# Reading a nanobody interface on a BrnT family toxin

The surface this nanobody covers combines a strand near the target's N-terminus, neighboring helices and a connecting loop. The target is a BrnT family toxin from an unclassified Treponema, possibly a single domain of it. All structures and binding effects here are computed, and none has been measured.

Target sequence: MTRVFEFDPEKDAINWQKHGIHLSTAALIFNDPMRIERRDDSEGNTSGEERRQTLGKAGKVLFVVYTERGEITRLIMARPATGQEKRSYYGNDPNNAGSWTKAD

Starting nanobody: EVQLVESGGGVVQPGGSLRLSCAASGFTISDYYMYWYRQAAGIERELIAYITPTGITAYVDSVKGRFTISRDNSENTMYLQMNSLRAEDTGLYYCARLNITANGRFPLDDDFAHWGQGTLVTVSS

The predicted pose of the binder on its target:
């Protein structure tokens, strides 16, 4: 069962210029069995779609924002994880301050 | 069968130029995202530039202004023009096709990435 991804080509170019992360590379974290996620409540939903934030490893730990569109995972942005996010990913945040849960 | 063959690498002094070629067969390069990566000894491959089916290009900051990616659809070949080369540009240069088309849509499966064998660029004084 193969997950299908998509991204906006122009947004991908901006994301690489801004964060050094290509969105196709960010898709690799969805194969990480240790991936964690949470609902993205950080700003108003301009599309009417529910966004999610996820942390996973593809070489390094990445923070990725995505949404599901039917059977397609749309990648919105990706960046390297912060120190606090890495602690959450590796299980070194005993209070789970970010309210992360195991994905899948 | 998808195949990618890089050529044009060599030894060059700092400040010099090289033009790399990536000859593709088994697919039409203008239908896919096409990539240049490089790998210095002991380091993971680094994405340095790409070109989309619609001609959008992007570059890592360390090569921006010095490297130009292009393609010739009639030759089914992608190029990387490298100017003002520096010692840190030394490495094995790969072209790649990721299974991503013009709409930015792709499955992440065993057929996701196709790589060439690489062409060596050495920048030494």
């Amino acid at each position: 069962m193969t997950r299908v991804f998509e991204f906006d080509p122009e947004k991908d170019a901006i994301n690489w210029q801004k964060h050094g992360i290509h969105l196709s590379t960010a898709a690799l974290i969805f194969n990480d069995p240790m991936r964690i996620e949470r609902r993205d409540d950080s700003e108003g939903n301009t599309s009417g779609e529910e966004r999610r934030q996820t942390l996973g490893k593809a070489g390094k730990v990445l923070f990725v924002v995505y949404t599901e569109r039917g059977e397609i995972t749309r990648l919105i942005m990706a960046r390297p994880a912060t120190g606090q996010e890495k602690r959450s990913y590796y299980g070194n945040d005993p209070n789970n301050a970010g309210s992360w849960t195991k994905a899948d | 069968e998808v195949q990618l063959v890089e050529s044009g690498g060599g030894v060059v002094q700092p400040g010099g130029s090289l033009r790399l070629s990536c000859a593709a067969s088994g697919f039409t390069i203008s239908d896919y995202y096409m990539y240049w990566y490089r790998q210095a000894a002991g380091i993971e491959r680094e994405l340095i530039a790409y070109i989309t089916p619609t001609g959008i290009t992007a570059y890592v900051d360390s090569v921006k202004g010095r490297f130009t990616i292009s393609r010739d659809n009639s030759e089914n070949t992608m190029y990387l023009q490298m100017n003002s080369l520096r010692a840190e540009d030394t490495g094995l240069y790969y072209c790649a096709r990721l299974n991503i088309t013009a709409n930015g849509r792709f499955p992440l499966d065993d057929d996701f990435a196709h790589w060439g064998q690489g062409t060596l660029v050495t920048v030494s004084s």

Residues are numbered sequentially along each chain, without an antibody numbering scheme.

At the start, the binder's CDR3 loop runs along the target strand, where G104 and F106 form backbone hydrogen bonds with target F7 and F5. Binder R105 makes a salt bridge with target E6, and binder L108 rests against target F5, A27 and L28. Elsewhere, the binder's Y35, Y50 and nearby residues gather around target W16 and H22.

Each variant is made from the current lead, the best design so far, and compared with it. All mutations are in the binder.

## F112Y

Does F112Y make the binder less effective at binding the target?

Prediction: No, about equally effective. In CDR3, F112 only grazes target S24, and tyrosine only grazes target L28. The added hydroxyl probably matters little at so peripheral a site. The starting design remains the current lead.

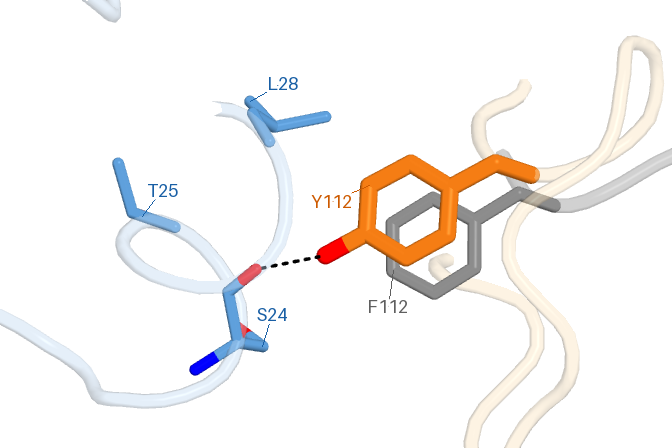
F112Y beside target S24, T25 and L28, with the old side chain gray, the new one orange and target residues blue. The close-ups each come from a single predicted structure, whose polar contacts are dashed; some don't hold up in repeat predictions, and the text doesn't count them.

## P107R

Claim: the P107R variant and the current lead bind about equally. True or false?

Prediction: False; the variant binds far better. Proline at this CDR3 position skims target T2, R3 and V4. Arginine hydrogen-bonds to the T2 backbone and lies against V4, which binder R105 releases. The gain could come from these contacts or from removing proline, whose ring restricts the backbone. P107R is carried forward.

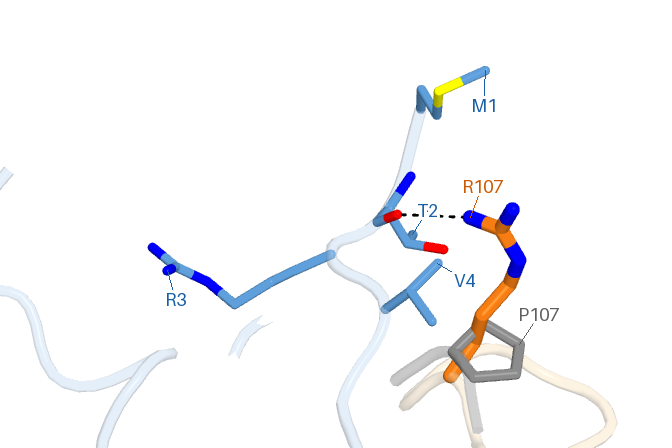
P107R with target M1, T2, R3 and V4.

## G104W

Relative to the current lead, would G104W be expected to raise or lower binding?

Prediction: Lower it, most likely by a lot. Tryptophan keeps this CDR3 position's backbone bond to target F7 and adds contact with P9, while binder L47 leaves target H22. Those changes hardly explain the size of the loss; the loop may need a shape that glycine adopts more easily. G104 stays.

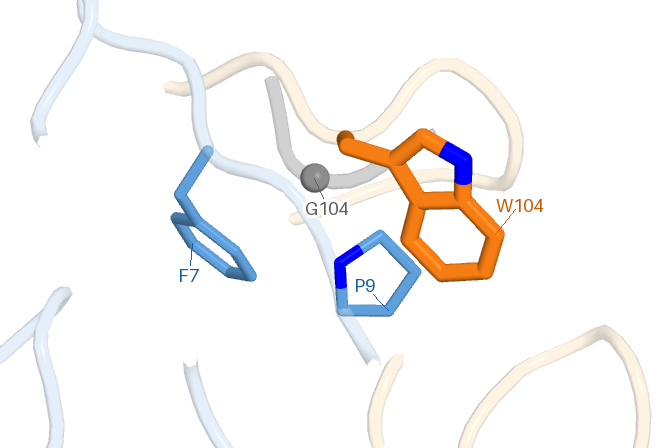
G104W with target F7 and P9.

## F106M

Does the F106M variant bind less or more avidly than the current lead?

Prediction: Less avidly. In CDR3, F106 nestles among target F5, F7, S24 and A27. Methionine retains the backbone bond to F5 but loses A27, and binder R105 shifts its packing from target E6 to V4. A flexible chain plausibly fills this site less well than a flat ring. F106 stays.

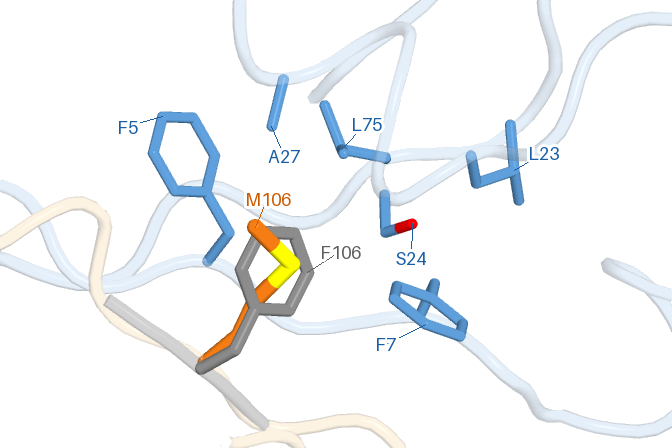
F106M among target F5, F7, L23, S24, A27 and L75.

## L108D

Does L108D render the binder less effective?

Prediction: Yes, far less effective. This CDR3 leucine covers target F5, A27 and L28. Aspartate keeps only F5 of these and hydrogen-bonds to target N31, while binder R107 loses its bond to target T2. Placing a charge on a nonpolar patch probably costs more than the new bond returns. The mutation is dropped.

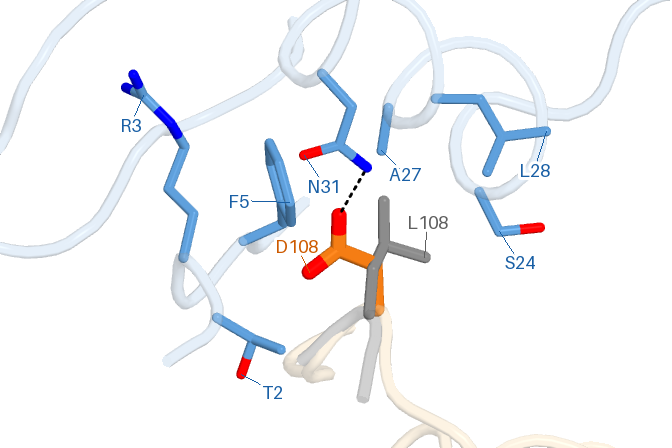
L108D near target F5, A27, L28 and N31.

## Y32S and L108F

Claim: the variant with Y32S and L108F binds about as well as the current lead. True or false?

Prediction: False; it binds better. Position 32, in CDR1, has no lasting target contact before or after. F108 meets target F5, A27 and L28 as leucine does, while hydrogen bonds from binder Y50 to target D12 and binder R107 to target T2 disappear. The larger ring may cover the patch better, but neither mutation is tested alone, so neither can take the credit. Both are carried forward.

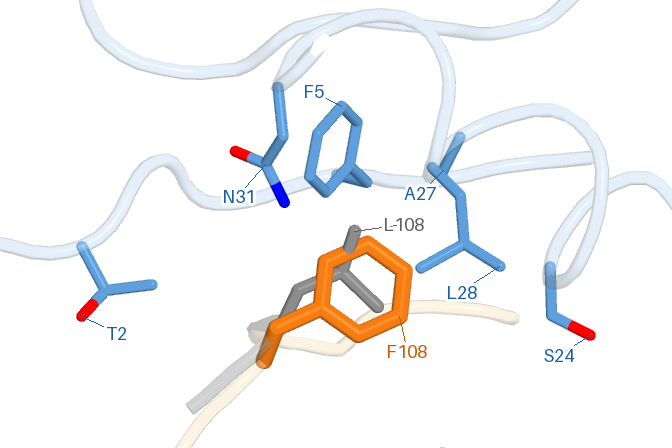
L108F near target F5, A27, L28 and N31.

## F106Y

Would F106Y be expected to raise or lower binding relative to the current lead?

Prediction: Lower it, and sharply. Tyrosine preserves phenylalanine's contacts and adds hydrogen bonds to the backbone of target L23 and S24, so the contacts alone do not explain the loss. Perhaps the hydroxyl crowds a snug site, or gives up more on leaving water than it regains there. F106 stays.

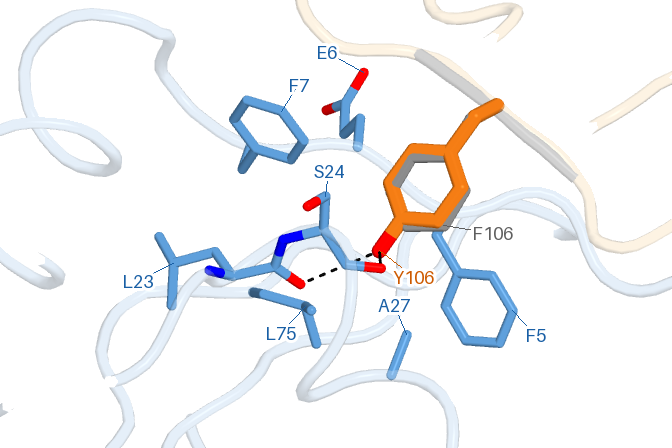
F106Y among target F5, F7, L23, S24 and A27.

## F106Y and F108Y

Does the variant with F106Y and F108Y bind less or more avidly than the current lead?

Prediction: Far less avidly. Y106 again bonds to the backbone of target L23 and S24, while Y108 keeps target F5 and L28 but loses A27. F106Y alone already brings a large predicted loss, leaving the effect of F108Y unclear. Neither is kept.

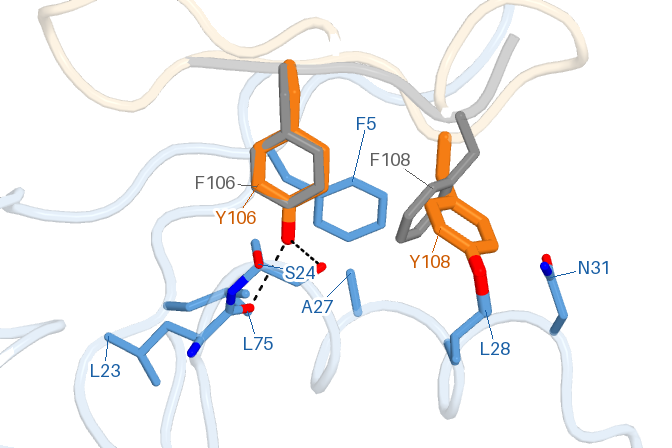
F106Y and F108Y with target F5, L23, S24, A27 and L28.

## L98G

Does L98G make the binder less effective?

Prediction: No, more effective. L98, in CDR3, only brushes target S24, and glycine makes no lasting contact. The changes lie elsewhere: binder Y33 gains packing against target H22, Y35 gains a hydrogen bond to it, and binder Y50 regains its bond to target D12. Meanwhile, binder L47 and Y50 leave H22, and Y50 also leaves target A13. Removing the side chain may let neighboring residues settle more favorably. L98G is carried forward.

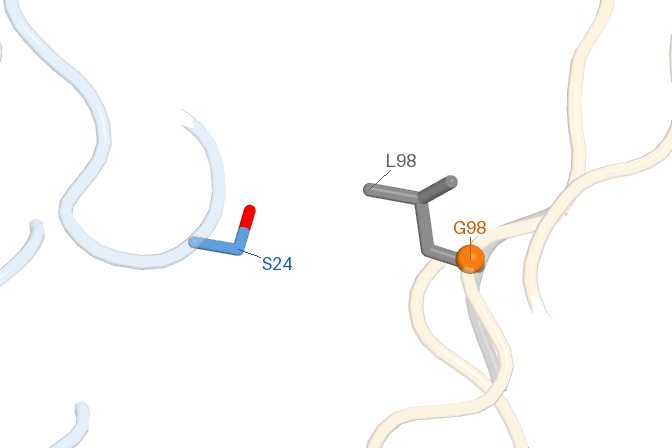
L98G beside target S24.

## F106W

Claim: the F106W variant and the current lead bind about equally. True or false?

Prediction: False; the variant binds far worse. Tryptophan retains phenylalanine's partners and also reaches target E6, while binder R105 loses target I72. Despite new hydrogen bonds elsewhere, the double ring seems a poor fit, possibly too bulky for the site. F106 stays.

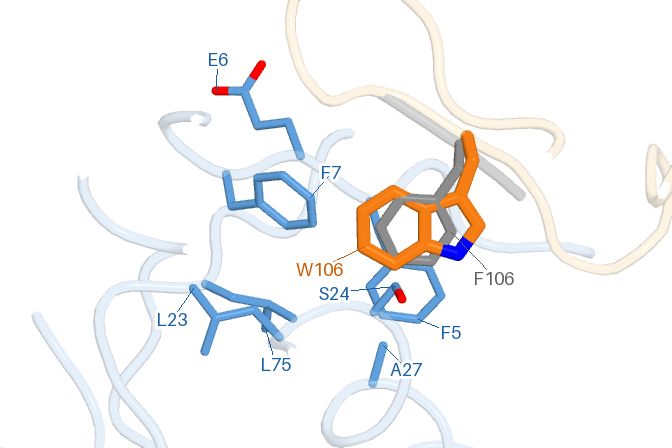
F106W among target F5, E6, F7, S24 and A27.

## Y50W

Relative to the current lead, should Y50W raise or lower binding?

Prediction: Lower it, most likely by a wide margin. In CDR2, Y50 hydrogen-bonds to target D12 and leans on W16. Tryptophan gives up both and meets target H22 instead. Larger and lacking the hydroxyl, it apparently cannot serve the two original partners. Y50 stays.

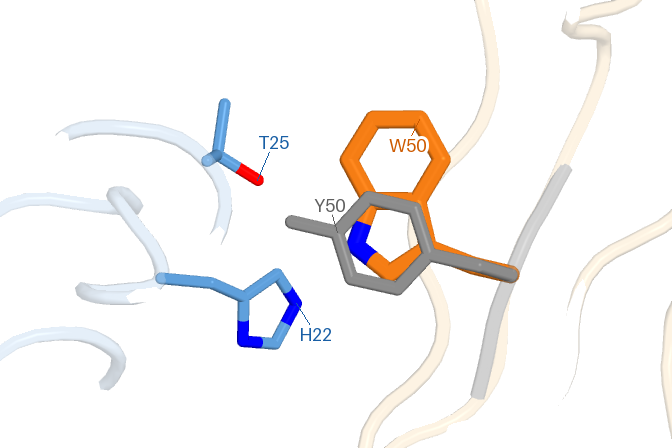
Y50W with target H22 and T25, the old binder overlaid on the new pose.

## R107P

Does the R107P variant bind less or more avidly than the current lead?

Prediction: Far less avidly. By now arginine only skims target T2, R3 and V4, and proline does likewise. Binder F108 even gains a backbone bond to target R3, so contacts do not account for the loss. Proline's rigidity or its missing backbone NH is a more plausible cause. R107 stays.

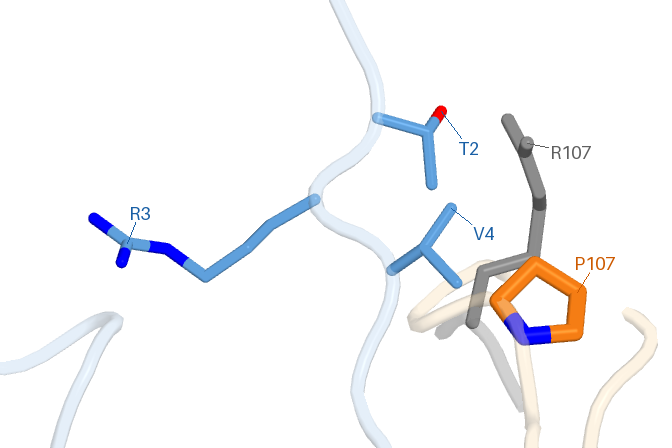
R107P with target T2, R3 and V4.

## A58W and Y59N

Do A58W and Y59N together render the binder less effective?

Prediction: Yes, far less effective. In the current lead's CDR2, A58 sits against target W16, and Y59 makes a backbone hydrogen bond to target Q17. The variant cannot be placed reliably on the target, so its contacts are unknown. Tryptophan might crowd W16, but the two mutations cannot be separated. Both are dropped.

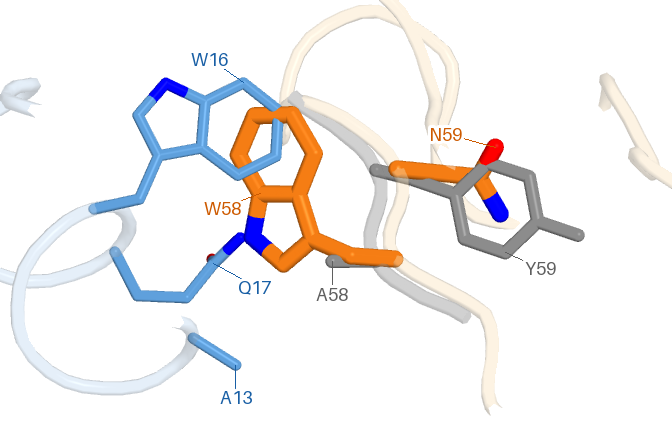
A58W and Y59N with target A13, W16 and Q17, the variant overlaid on the earlier design's pose.

## R107K

Claim: the R107K variant and the current lead bind about equally. True or false?

Prediction: True, about equally. Lysine rests against target T2, where arginine makes only glancing contact. Both are long, flexible and positively charged, and neither constrains the backbone as proline does, which may explain the tie. The current lead keeps R107.

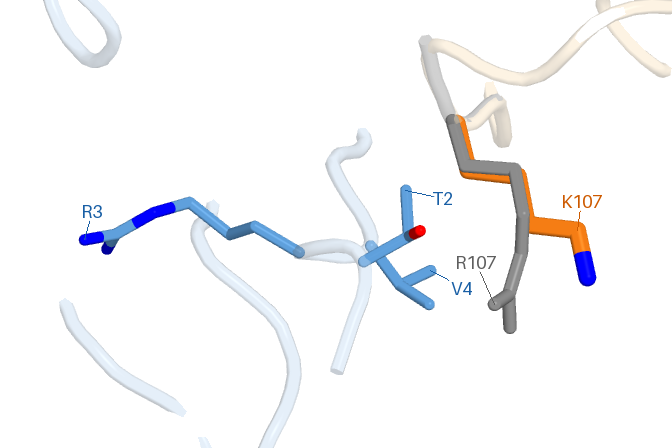
R107K with target T2, R3 and V4.

## Y35S

Would Y35S be expected to raise or lower binding compared with the current lead?

Prediction: Lower it greatly. Y35, in CDR1, both presses against target H22 and hydrogen-bonds to it. Serine also carries a hydroxyl but is probably too short to do either job, though the variant yields no dependable complex to confirm this. Y35 stays.

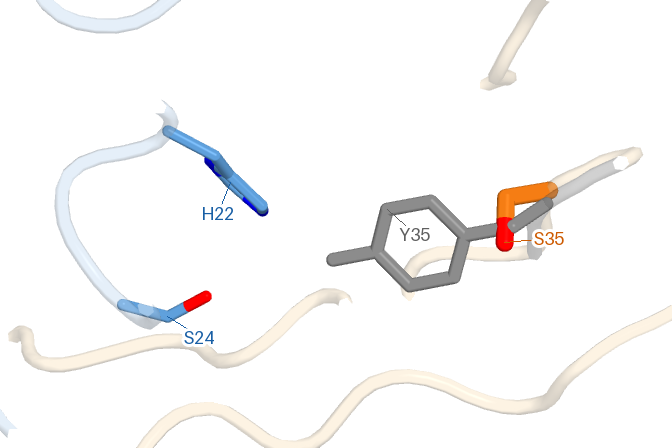
Y35S with target H22 and S24, the variant overlaid on the earlier design's pose.

## F106I and F108Y

Does the variant with F106I and F108Y bind less or more avidly than the current lead?

Prediction: Far less avidly. Together the phenylalanines cover target F5, F7, S24, A27 and L28; with both replaced, the binder's placement is uncertain. Branched isoleucine may fit poorly, and tyrosine adds polarity over a nonpolar patch, but neither is tested alone. Neither is kept.

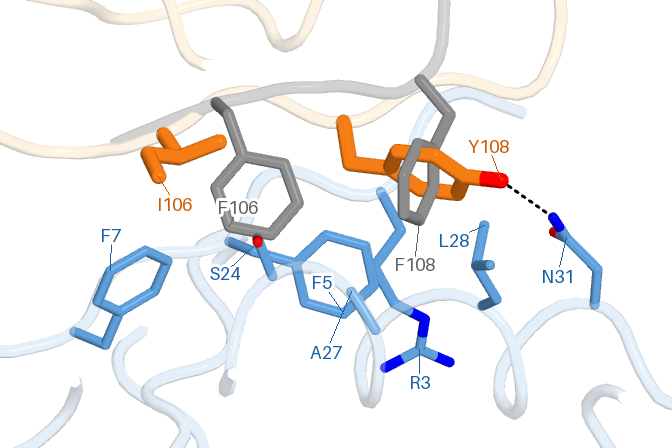
F106I and F108Y with target F5, F7, S24, A27 and L28.

## R107S

Does R107S make the binder less effective?

Prediction: No, about equally effective. Serine replaces arginine's light contacts with a hydrogen bond to the backbone of target R3. Since a small neutral residue suffices, the earlier gain from P107R probably owes more to removing proline than to adding length or charge. The current lead is unchanged.

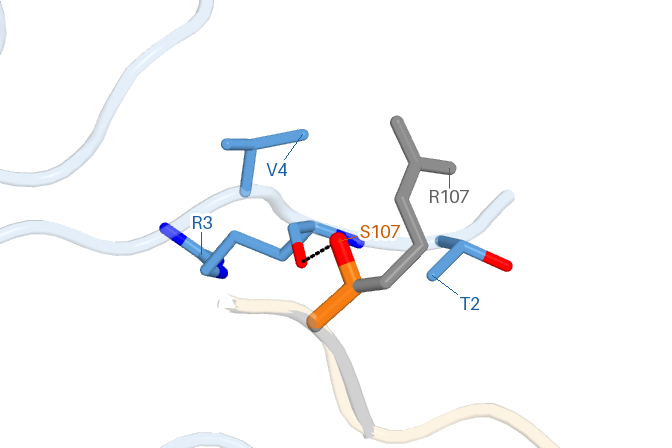
R107S with target T2, R3 and V4.

## Y50H

Claim: the Y50H variant and the current lead bind about equally. True or false?

Prediction: False; the variant binds far worse. No trustworthy bound arrangement emerges, so any explanation is tentative. Histidine is shorter than tyrosine and may be unable to reach target D12 while lying against target W16. Y50 stays.

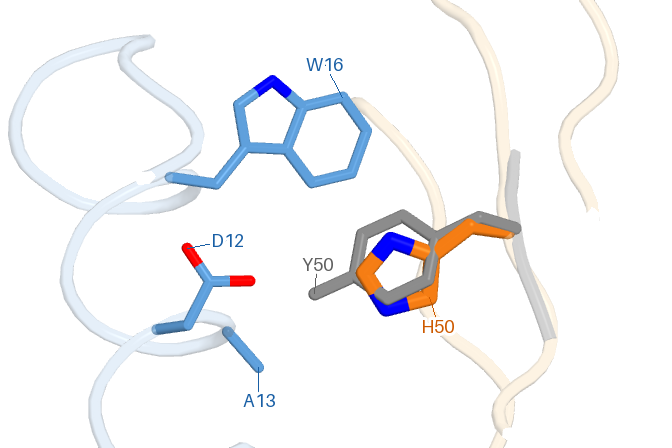
Y50H with target D12, A13 and W16, the variant overlaid on the earlier design's pose.

## The resulting design

The best design overall carries Y32S, L98G, P107R and L108F. It is predicted to bind far better than the starting nanobody, and its interface is modelled with confidence.

Final sequence: EVQLVESGGGVVQPGGSLRLSCAASGFTISDSYMYWYRQAAGIERELIAYITPTGITAYVDSVKGRFTISRDNSENTMYLQMNSLRAEDTGLYYCARGNITANGRFRFDDDFAHWGQGTLVTVSS

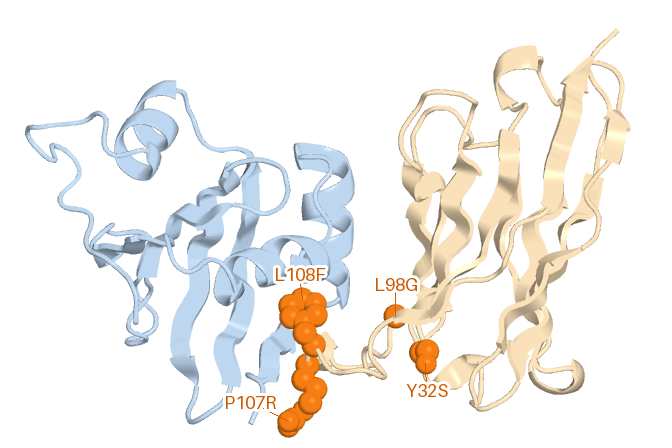
The whole final complex, with the target pale blue, the binder pale orange and side chains that differ from the start as orange spheres.

## What this target wants from a binder

The predictions favor a CDR3 that pairs its backbone with target F5 and F7 and lays nonpolar side chains beside them. Binder position 106 is especially selective: phenylalanine outperforms methionine, tyrosine and tryptophan. At 108, phenylalanine or leucine suits the patch formed by target F5, A27 and L28, whereas aspartate does not. Binder R105 adds a salt bridge to target E6, though no variant tests its value.

Loop shape appears to matter too. The predictions favor glycine over tryptophan at binder position 104 and over leucine at 98, and they accept arginine, lysine or serine at 107. Outside CDR3, they favor binder Y35 against target H22 and binder Y50 between target D12 and W16, each supplying a ring and a hydroxyl. Binder A58 and Y59, by target W16 and Q17, are best retained, on evidence that covers only the pair.

The changes to avoid, by these predictions, are proline at 107, a negative charge at 108, bulk at 104, a hydroxyl or larger ring at 106, and loss of the tyrosine at 35 or 50, even when the replacement offers new contacts.